Tracing a nanobody's contacts with an actinomycete protein

The target was a carboxymuconolactone decarboxylase family protein from Actinomycetes, possibly just one domain of it. Its site was mostly helical and largely hydrophobic, with a few charged side chains.

Target sequence: MVDPVSNPDETTRNRSRQLVTLGMLAARGGCERELTVHAKAALTAGLTSEELLETALHSAVYCGFPRAMEFMFTIKKVLAEHELLSAS

Starting nanobody, 122 residues: QVQLVESGGGVVQAGGSLRLSCAASGSGVSVLAMAWYRQAPGNVRRLVAAIRLKDGITNYEDSVRGRFTISRDNAENTVSLQMNSLKPEDTAIYYCNVLYFDKRSGQYRFSWGQGTQVTVSS

Modelled complex:
């Protein structure tokens, strides 16, 4: 018997879970450490920097600009660290 | 370093209309989104409507949905809030809010306008 909930492949499920987690953390506010962890996990799962920034900009419309800025700042910091590690 | 110029507030009878406008300006910035918040006496400032400038995606507080319309003019980094069917409970100070990227510092920032009073009499 095939479970219809398992139909999305593992890569799609992992990427979707990261986006939902990031959006919920941004909406809650004050979750910089958790946002950092999950932004890194999202990059590992294959999400691009553009997808992460789009997620933050989209969240601004719903959760307000202070929380979206916190998310954007965290993403930018994570991307800078990722670039340094890749360059070395 | 972003300047906000707000206009359009005033006094209106219940059932009437007002149009608020907000223009954002500044050198070396990319304006990403704009919003209107409002603060009624004794309450916290709350989001009324927001719009992304790039693609026009919008969000509205439930109590204004269908009555208020936020719109953009990307050529001028300007948003307007058309407020129809106004009610006494819409009485508040309305604040423009801008989310932007400062290219010189590499930082995301937001700024508030000075606020404009909207008073709806019954």
């Amino acid at each position: 018997m095939v479970d219809p909930v398992s139909n999305p492949d593992e890569t799609t499920r992992n990427r979707s879970r990261q986006l939902v987690t990031l959006g919920m953390l941004a909406a809650r506010g004050g979750c910089e450490r958790e946002l950092t962890v999950h932004a890194k996990a999202a990059l590992t799962a294959g999400l691009t920097s553009e997808e992460l920034l789009e997620t933050a900009l989209h969240s601004a419309v719903y959760c307000g600009f202070p929380r979206a800025m916190e998310f954007m700042f965290t993403i930018k910091k994570v991307l800078a660290e990722h670039e340094l590690l890749s360059a070395s | 370093q972003v300047q906000l110029v707000e206009s359009g507030g005033g006094v209106v009878q219940a059932g009437g209309s007002l149009r608020l406008s907000c223009a954002a300006s500044g050198s070396g910035v990319s304006v990403l989104a704009m919003a209107w918040y409002r603060q009624a006496p004794g309450n916290v400032r709350r989001l009324v409507a927001a719009i992304r400038l790039k693609d026009g995606i919008t969000n509205y507080e439930d109590s204004v949905r269908g009555r208020f319309t936020i719109s953009r003019d990307n050529a001028e980094n300007t948003v307007s809030l058309q407020m129809n069917s106004l009610k006494p409970e819409d009485t508040a100070i309305y604040y423009c809010n801008v989310l932007y990227f400062d290219k010189r510092s590499g930082q995301y920032r937001f700024s508030w306008g000075q606020g404009t009073q909207v008073t709806v009499s019954s």

The structures and all changes in binding came from computation, and none were measured. Numbering ran sequentially along each chain, without an antibody scheme. Each variant was built on and compared with the reference, the best design so far. Substitutions were always in the binder, and the partners they touched belonged to the target.

The first variant combined R52Y and V98W. Arg52, in the binder's CDR2 loop, had formed a salt bridge with the target's Glu54 and lain against Leu57 and Val61, while Val98 in CDR3 only grazed Phe65. The predicted loss was large, and no reliable pose emerged. Tyrosine could not supply the positive charge, and tryptophan may have been too bulky.

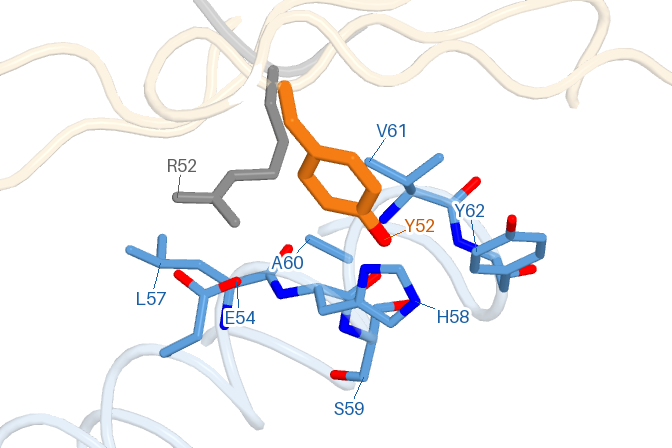
R52Y laid onto the reference pose near target Glu54, Leu57 and Val61, with the old side chain gray, the new one orange and the target blue. The close-ups each come from a single predicted structure, whose polar contacts are dashed; the text goes by what most predictions agree on, which may be fewer bonds.

Next came R52I, N59K, L99E and Y108G. Besides Arg52, these replaced CDR2's Asn59, which hydrogen-bonded to the target's Val61 backbone and touched Tyr62, and CDR3's Leu99 and Tyr108, which covered Phe65, Met72 and Lys76 between them. The variant ranked far lower and could not be placed confidently. A charge facing the hydrophobic patch was one of several plausible costs.

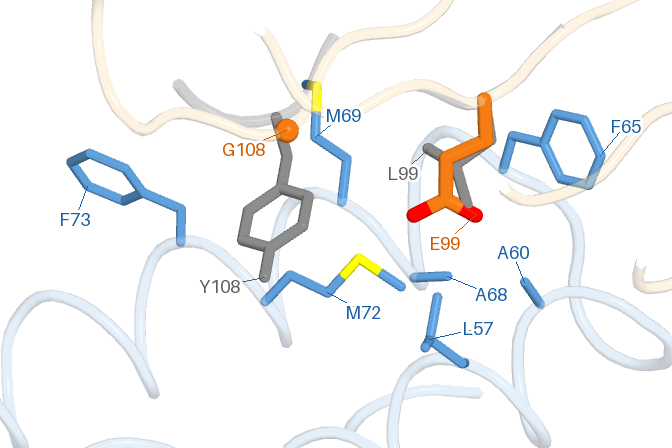
L99E and Y108G overlaid on the reference pose near target Phe65, Met69 and Met72.

A50W and L99N changed CDR2's Ala50, which rested on the target's Val61, along with Leu99. The predicted effect was strongly negative, leaving no dependable pose. Tryptophan may have crowded Val61, and polar asparagine probably suited Phe65 and Met72 poorly.

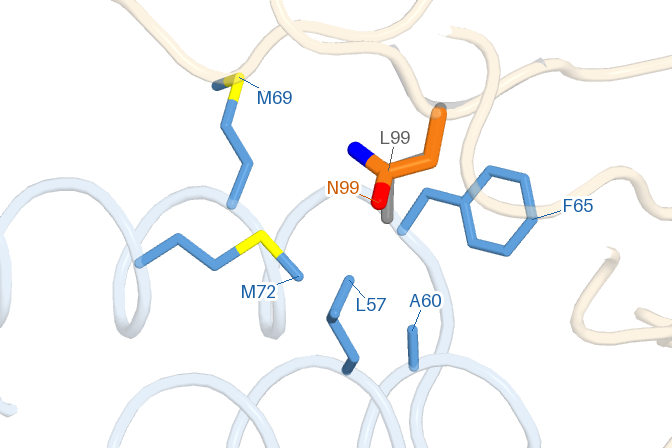
L99N overlaid on the reference pose near target Phe65 and Met72.

Another variant joined A33V, A50G, R52M and I57M. Ala33 in CDR1 had touched the target's Phe65, and Ile57 in CDR2 its His58; Ala50 and Arg52 shared Val61. A large predicted loss followed, with an uncertain pose. Methionine could not pair with Glu54 as arginine had, though no single substitution could be blamed.

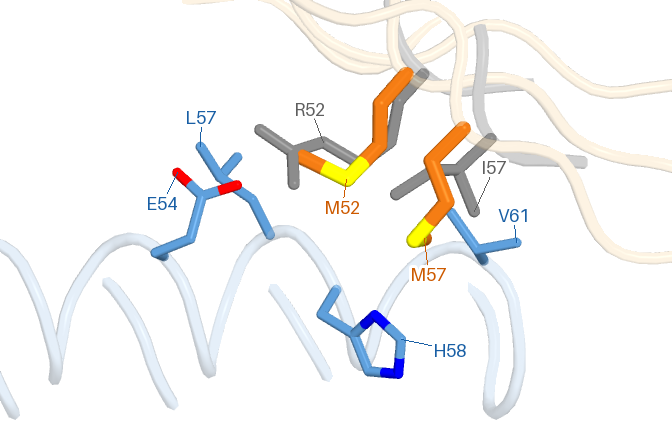
R52M and I57M near target Glu54, Leu57, His58 and Val61.

I57V and L99M replaced the binder's contacts with His58 and with Phe65 and Met72, respectively. This variant ranked higher and became the reference. Met99 kept leucine's partners and also reached the target's Leu57, Ala60 and Met69. Val57 only brushed Val61, which Arg52 no longer packed against. Methionine's flexible reach may have helped, but its effect was not isolated.

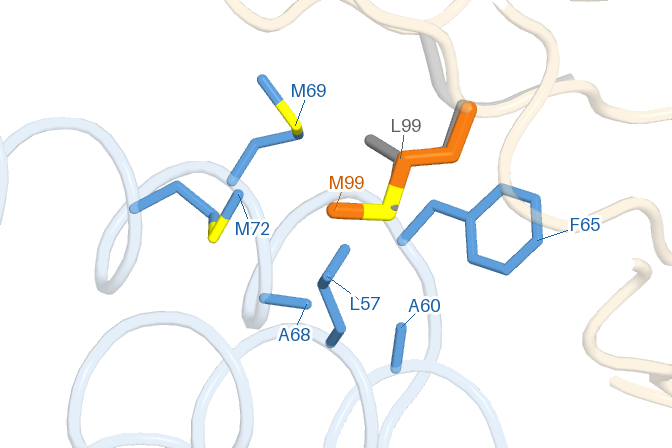
L99M among target Leu57, Ala60, Phe65, Met69 and Met72.

A35V, R52K, N59I and Y108M followed. Ala35 in CDR1 had met the target's Phe65, Arg52 its Glu54, Asn59 its Val61 and Tyr62, and Tyr108 now its Met69 and Met72. The variant ranked much lower, without a trustworthy pose. Lysine preserved the charge, but isoleucine could not make Asn59's side-chain hydrogen bonds, and valine may have crowded Phe65.

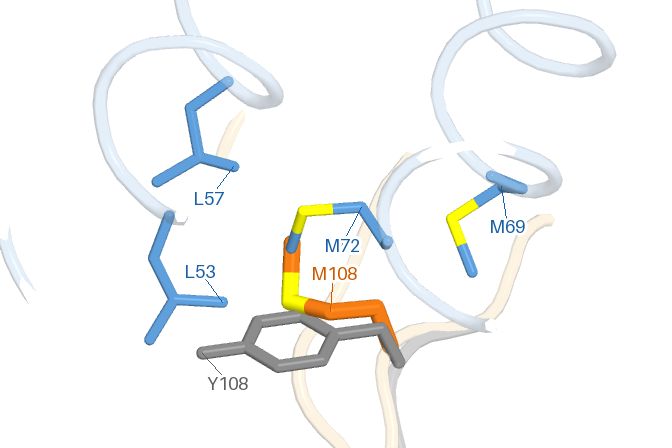
Y108M overlaid on the reference pose near target Leu53, Met69 and Met72.

M99L and R109Y altered the broadly packed Met99 and CDR3's Arg109, which skimmed the target's Met69. The predicted effect was negative. Leu99 held only Leu57 and Phe65, Tyr109 found no stable partner, and Tyr108 lost Met69. Thinner coverage of the target's methionines was a likely cost in this setting.

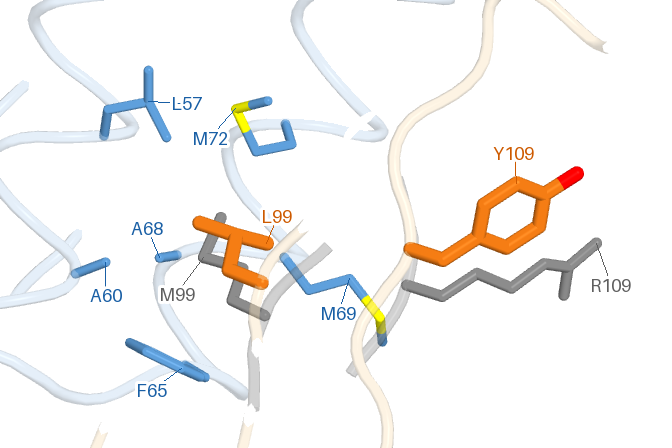
M99L and R109Y with target Leu57, Phe65, Met69 and Met72.

L32Y and N97I replaced CDR1's Leu32, against the target's Leu57, and CDR3's Asn97, against Phe65. The result was a large predicted loss and no credible pose. Both new side chains were larger, so they may not have fitted.

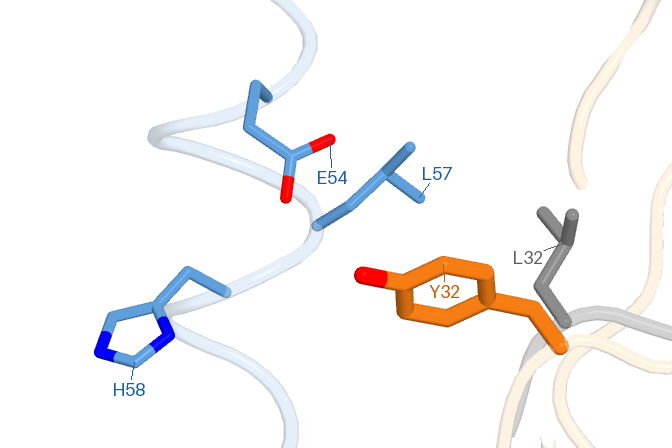
L32Y near target Glu54, Leu57 and His58.

The next set was A35V, M99V, Q107L and F110D. Ala35, Met99 and CDR3's Phe110 had all met the target's Phe65, with Phe110 also covering Pro66 and Met69; Gln107 was just within reach of Lys76. It ranked far lower, with its placement unresolved. Shortening position 99 and charging position 110 probably undermined the hydrophobic packing.

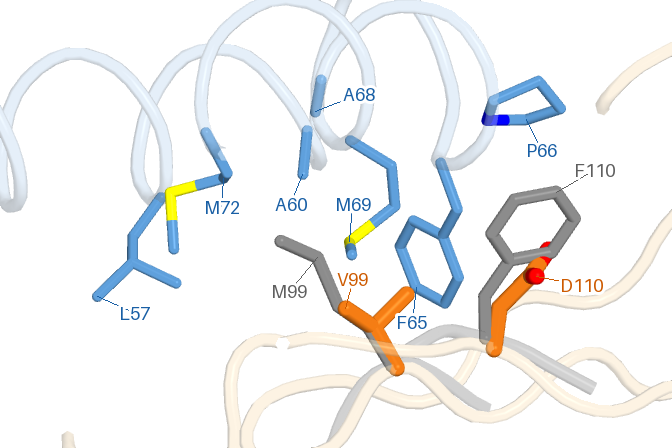
M99V and F110D overlaid on the reference pose near target Phe65, Pro66 and Met69.

A33P, V57N, T58S and G106Y came together. Ala33 had touched the target's Phe65, Val57 and Thr58 had grazed Val61, and the backbone of CDR3's Gly106 had hydrogen-bonded to Lys76. The combination gave a predicted loss. Pro33, Ser58 and Tyr106 preserved their contacts and Asn57 gained a hydrogen bond to Tyr62, while Met99 lost Leu57. These modest shifts did not clearly explain the result.

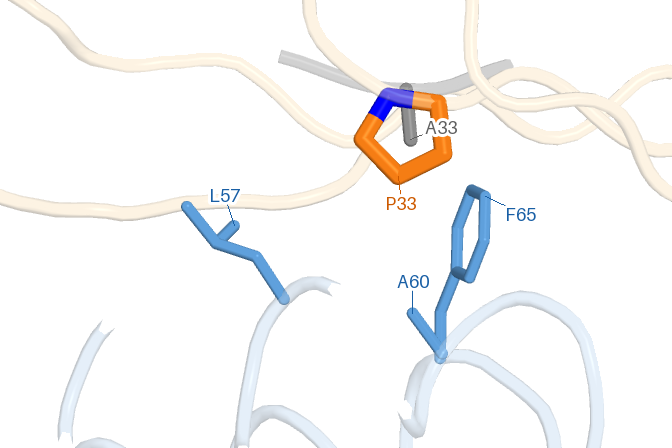
A33P near target Leu57, Ala60 and Phe65.

N59K and R109K put lysines in place of Asn59, bonded to the target's Val61 backbone, and Arg109, at the fringe of Met69. The predicted effect was sharply negative, and the pose was unreliable. Since position 109 kept its charge and had little contact, the long, charged Lys59 was the likelier cause.

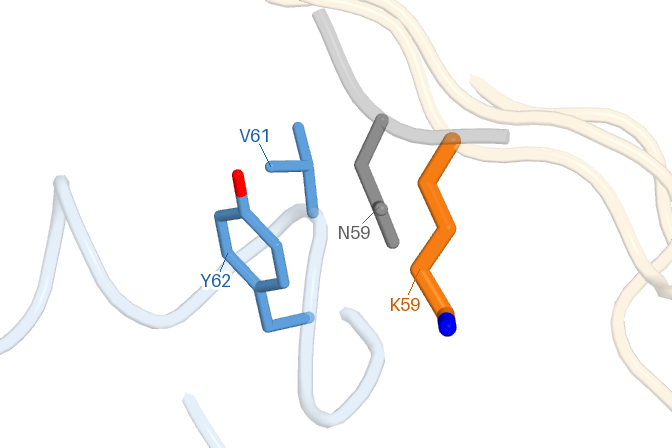
N59K beside target Val61 and Tyr62.

A33V and F110I changed binder residues that both leaned on the target's Phe65, with Phe110 extending to Pro66 and Met69. This pair ranked far lower and yielded no convincing pose. Valine's branching might have crowded Phe65, or the ring might have been missed; this variant could not distinguish them.

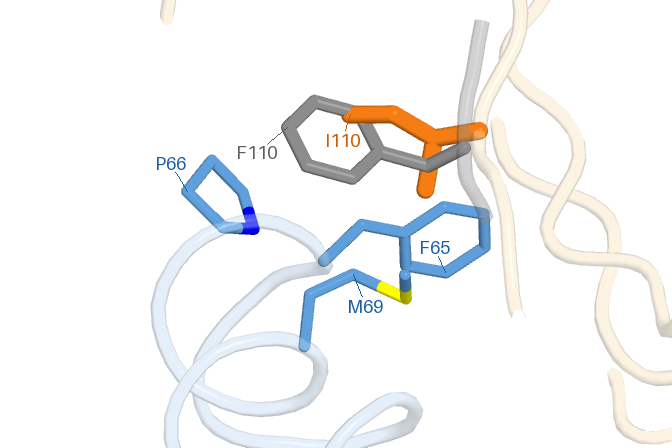
F110I near target Phe65, Pro66 and Met69.

A50P, G106D, R109Y and F110Y then altered the binder's contacts with Val61, Lys76, Met69 and the Phe65 patch, respectively. They produced a predicted gain, and all were carried forward. Asp106 kept the backbone hydrogen bond and added a salt bridge to the target's Lys76, a plausible contributor. Pro50 stayed on Val61, Tyr109 remained peripheral, and Tyr110 held Pro66 and Met69 but left Phe65. Elsewhere, Gln107 reached Phe73 and Arg52 regained Val61, while Asn59 lost its packing and hydrogen bond there.

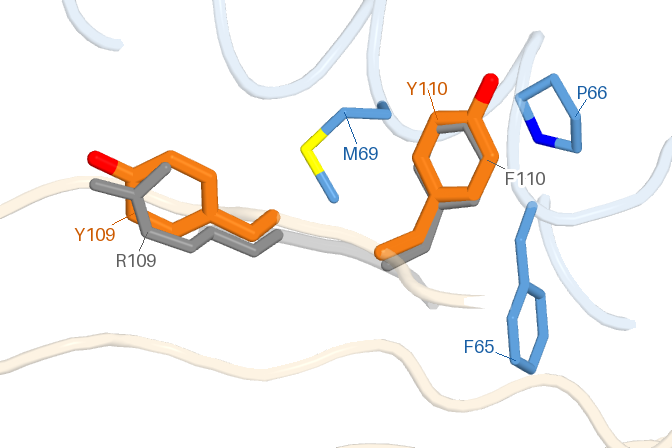
F110Y and R109Y with target Phe65, Pro66 and Met69.

L32G and R52Q replaced binder side chains that both lay on the target's Leu57, with Arg52 also paired to Glu54. The variant ranked much lower. Gln52 kept the packing and hydrogen-bonded to the Leu57 backbone, and Met99 picked up Ala68, but the salt bridge was gone and Gly32 scarcely reached Leu57. The new contacts apparently could not compensate.

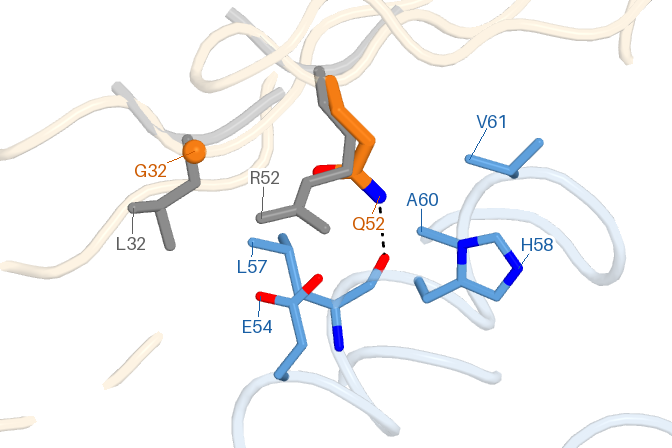
R52Q and L32G near target Glu54, Leu57 and Val61.

M99L and Y110I changed Met99, now on the target's Phe65, Met69 and Met72, and Tyr110, on Pro66 and Met69. The predicted effect was positive, making this the reference. Leu99 kept those partners, Ile110 and Pro50 both reached Phe65, and Gln107 hydrogen-bonded to the Phe73 backbone. Leu32 lost Leu57, Tyr108 lost Met69, and Asp106 lost its backbone hydrogen bond. Better enclosure of Phe65 may have outweighed these costs. Leu99 and Ile110 had each appeared in lower-ranked variants, suggesting that their companions mattered.

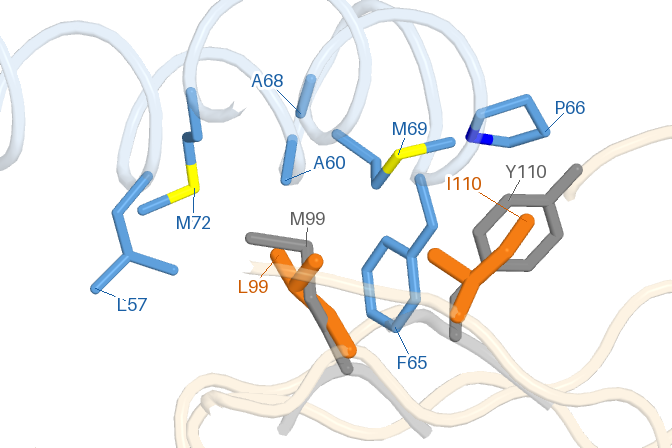
M99L and Y110I around target Phe65, Pro66, Met69 and Met72.

N97Y and Y108M replaced Asn97, beside the target's Phe65, and Tyr108, which spanned Leu53, Met72 and Lys76. A large predicted loss resulted, with no secure pose. A ring may have overfilled position 97, while methionine lacked the broad face of Tyr108.

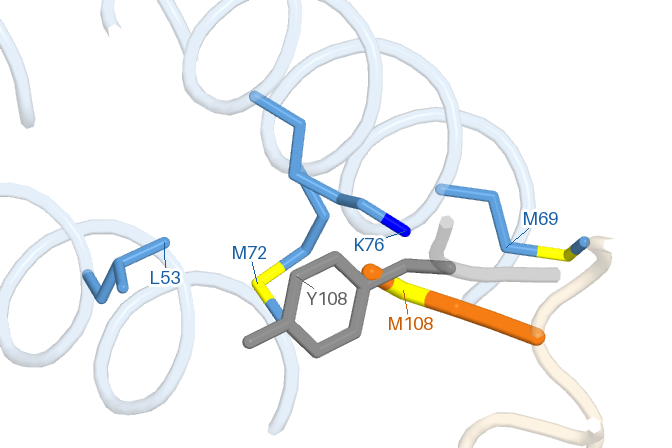
Y108M near target Leu53, Met72 and Lys76.

N59S and Y109G shortened Asn59, on the target's Tyr62, and Tyr109, in glancing contact with Met69. The variant ranked lower. Ser59 kept Tyr62 and restored the hydrogen bond to the Val61 backbone, but Gln107 lost its bond to Phe73. Gly109, still marginal to Met69, may have loosened CDR3.

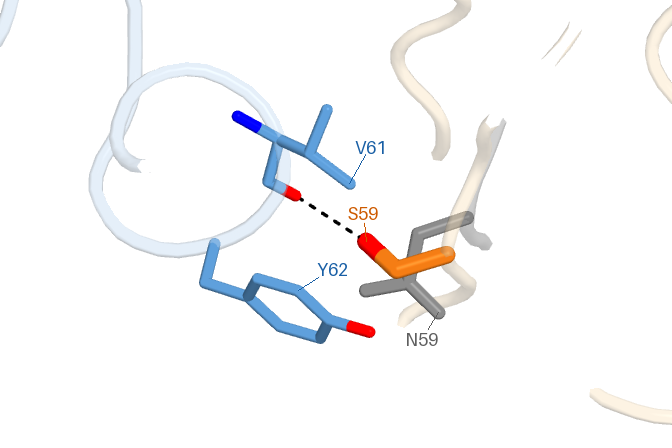
N59S beside target Val61 and Tyr62.

P50F and Y109F changed Pro50, nestled against the target's Val61 and Phe65, and the peripheral Tyr109. The predicted loss was large, and no pose was well supported. Position 109 lost only a hydroxyl, so crowding by Phe50 seemed likelier, echoing the variant with tryptophan there.

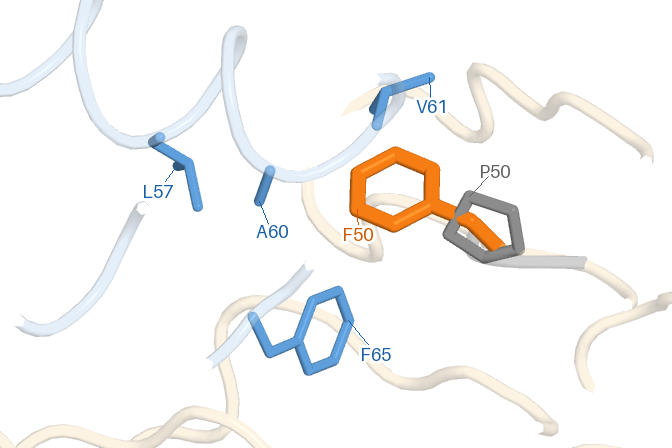
P50F overlaid on the reference pose near target Val61 and Phe65.

The best design was therefore the reference reached with M99L and Y110I. It ranked far higher than the start, with a confidently predicted interface, and differed from it by A50P, I57V, G106D, R109Y and F110I.

Final sequence: QVQLVESGGGVVQAGGSLRLSCAASGSGVSVLAMAWYRQAPGNVRRLVAPIRLKDGVTNYEDSVRGRFTISRDNAENTVSLQMNSLKPEDTAIYYCNVLYFDKRSDQYYISWGQGTQVTVSS

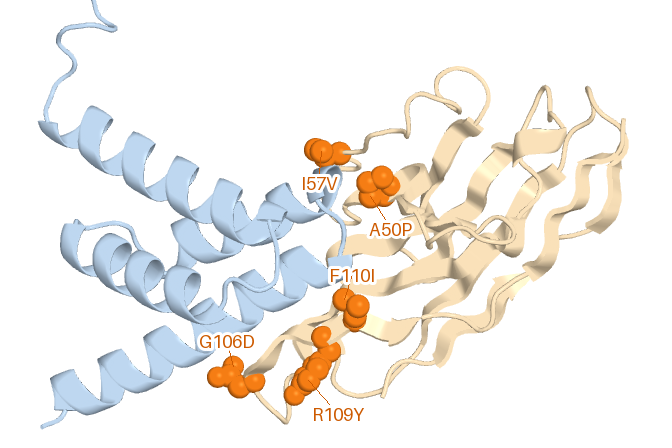
The final complex, with the target pale blue, the binder pale orange and side chains that differ from the start as orange spheres.

The predictions favored enclosing the target's Phe65 with compact binder residues: Ala33, Ala35, Asn97 and alanine or proline at 50, with framework Tyr37 bonded to its backbone. Leucine or methionine at 99, isoleucine at 110 and Tyr108 covered the hydrophobic surface around Pro66, Met69 and Met72. At the edges, the predictions favored Arg52 opposite the target's Glu54, Asp106 opposite Lys76, Gln107 at Phe73 and Asn59 at Tyr62. They disfavored variants that replaced Arg52 or Tyr108, put aromatic bulk at 50 or 97, placed valine at 33 or 35, or introduced charge at 59, 99 or 110. Because substitutions always came in groups, each preference remained an inference.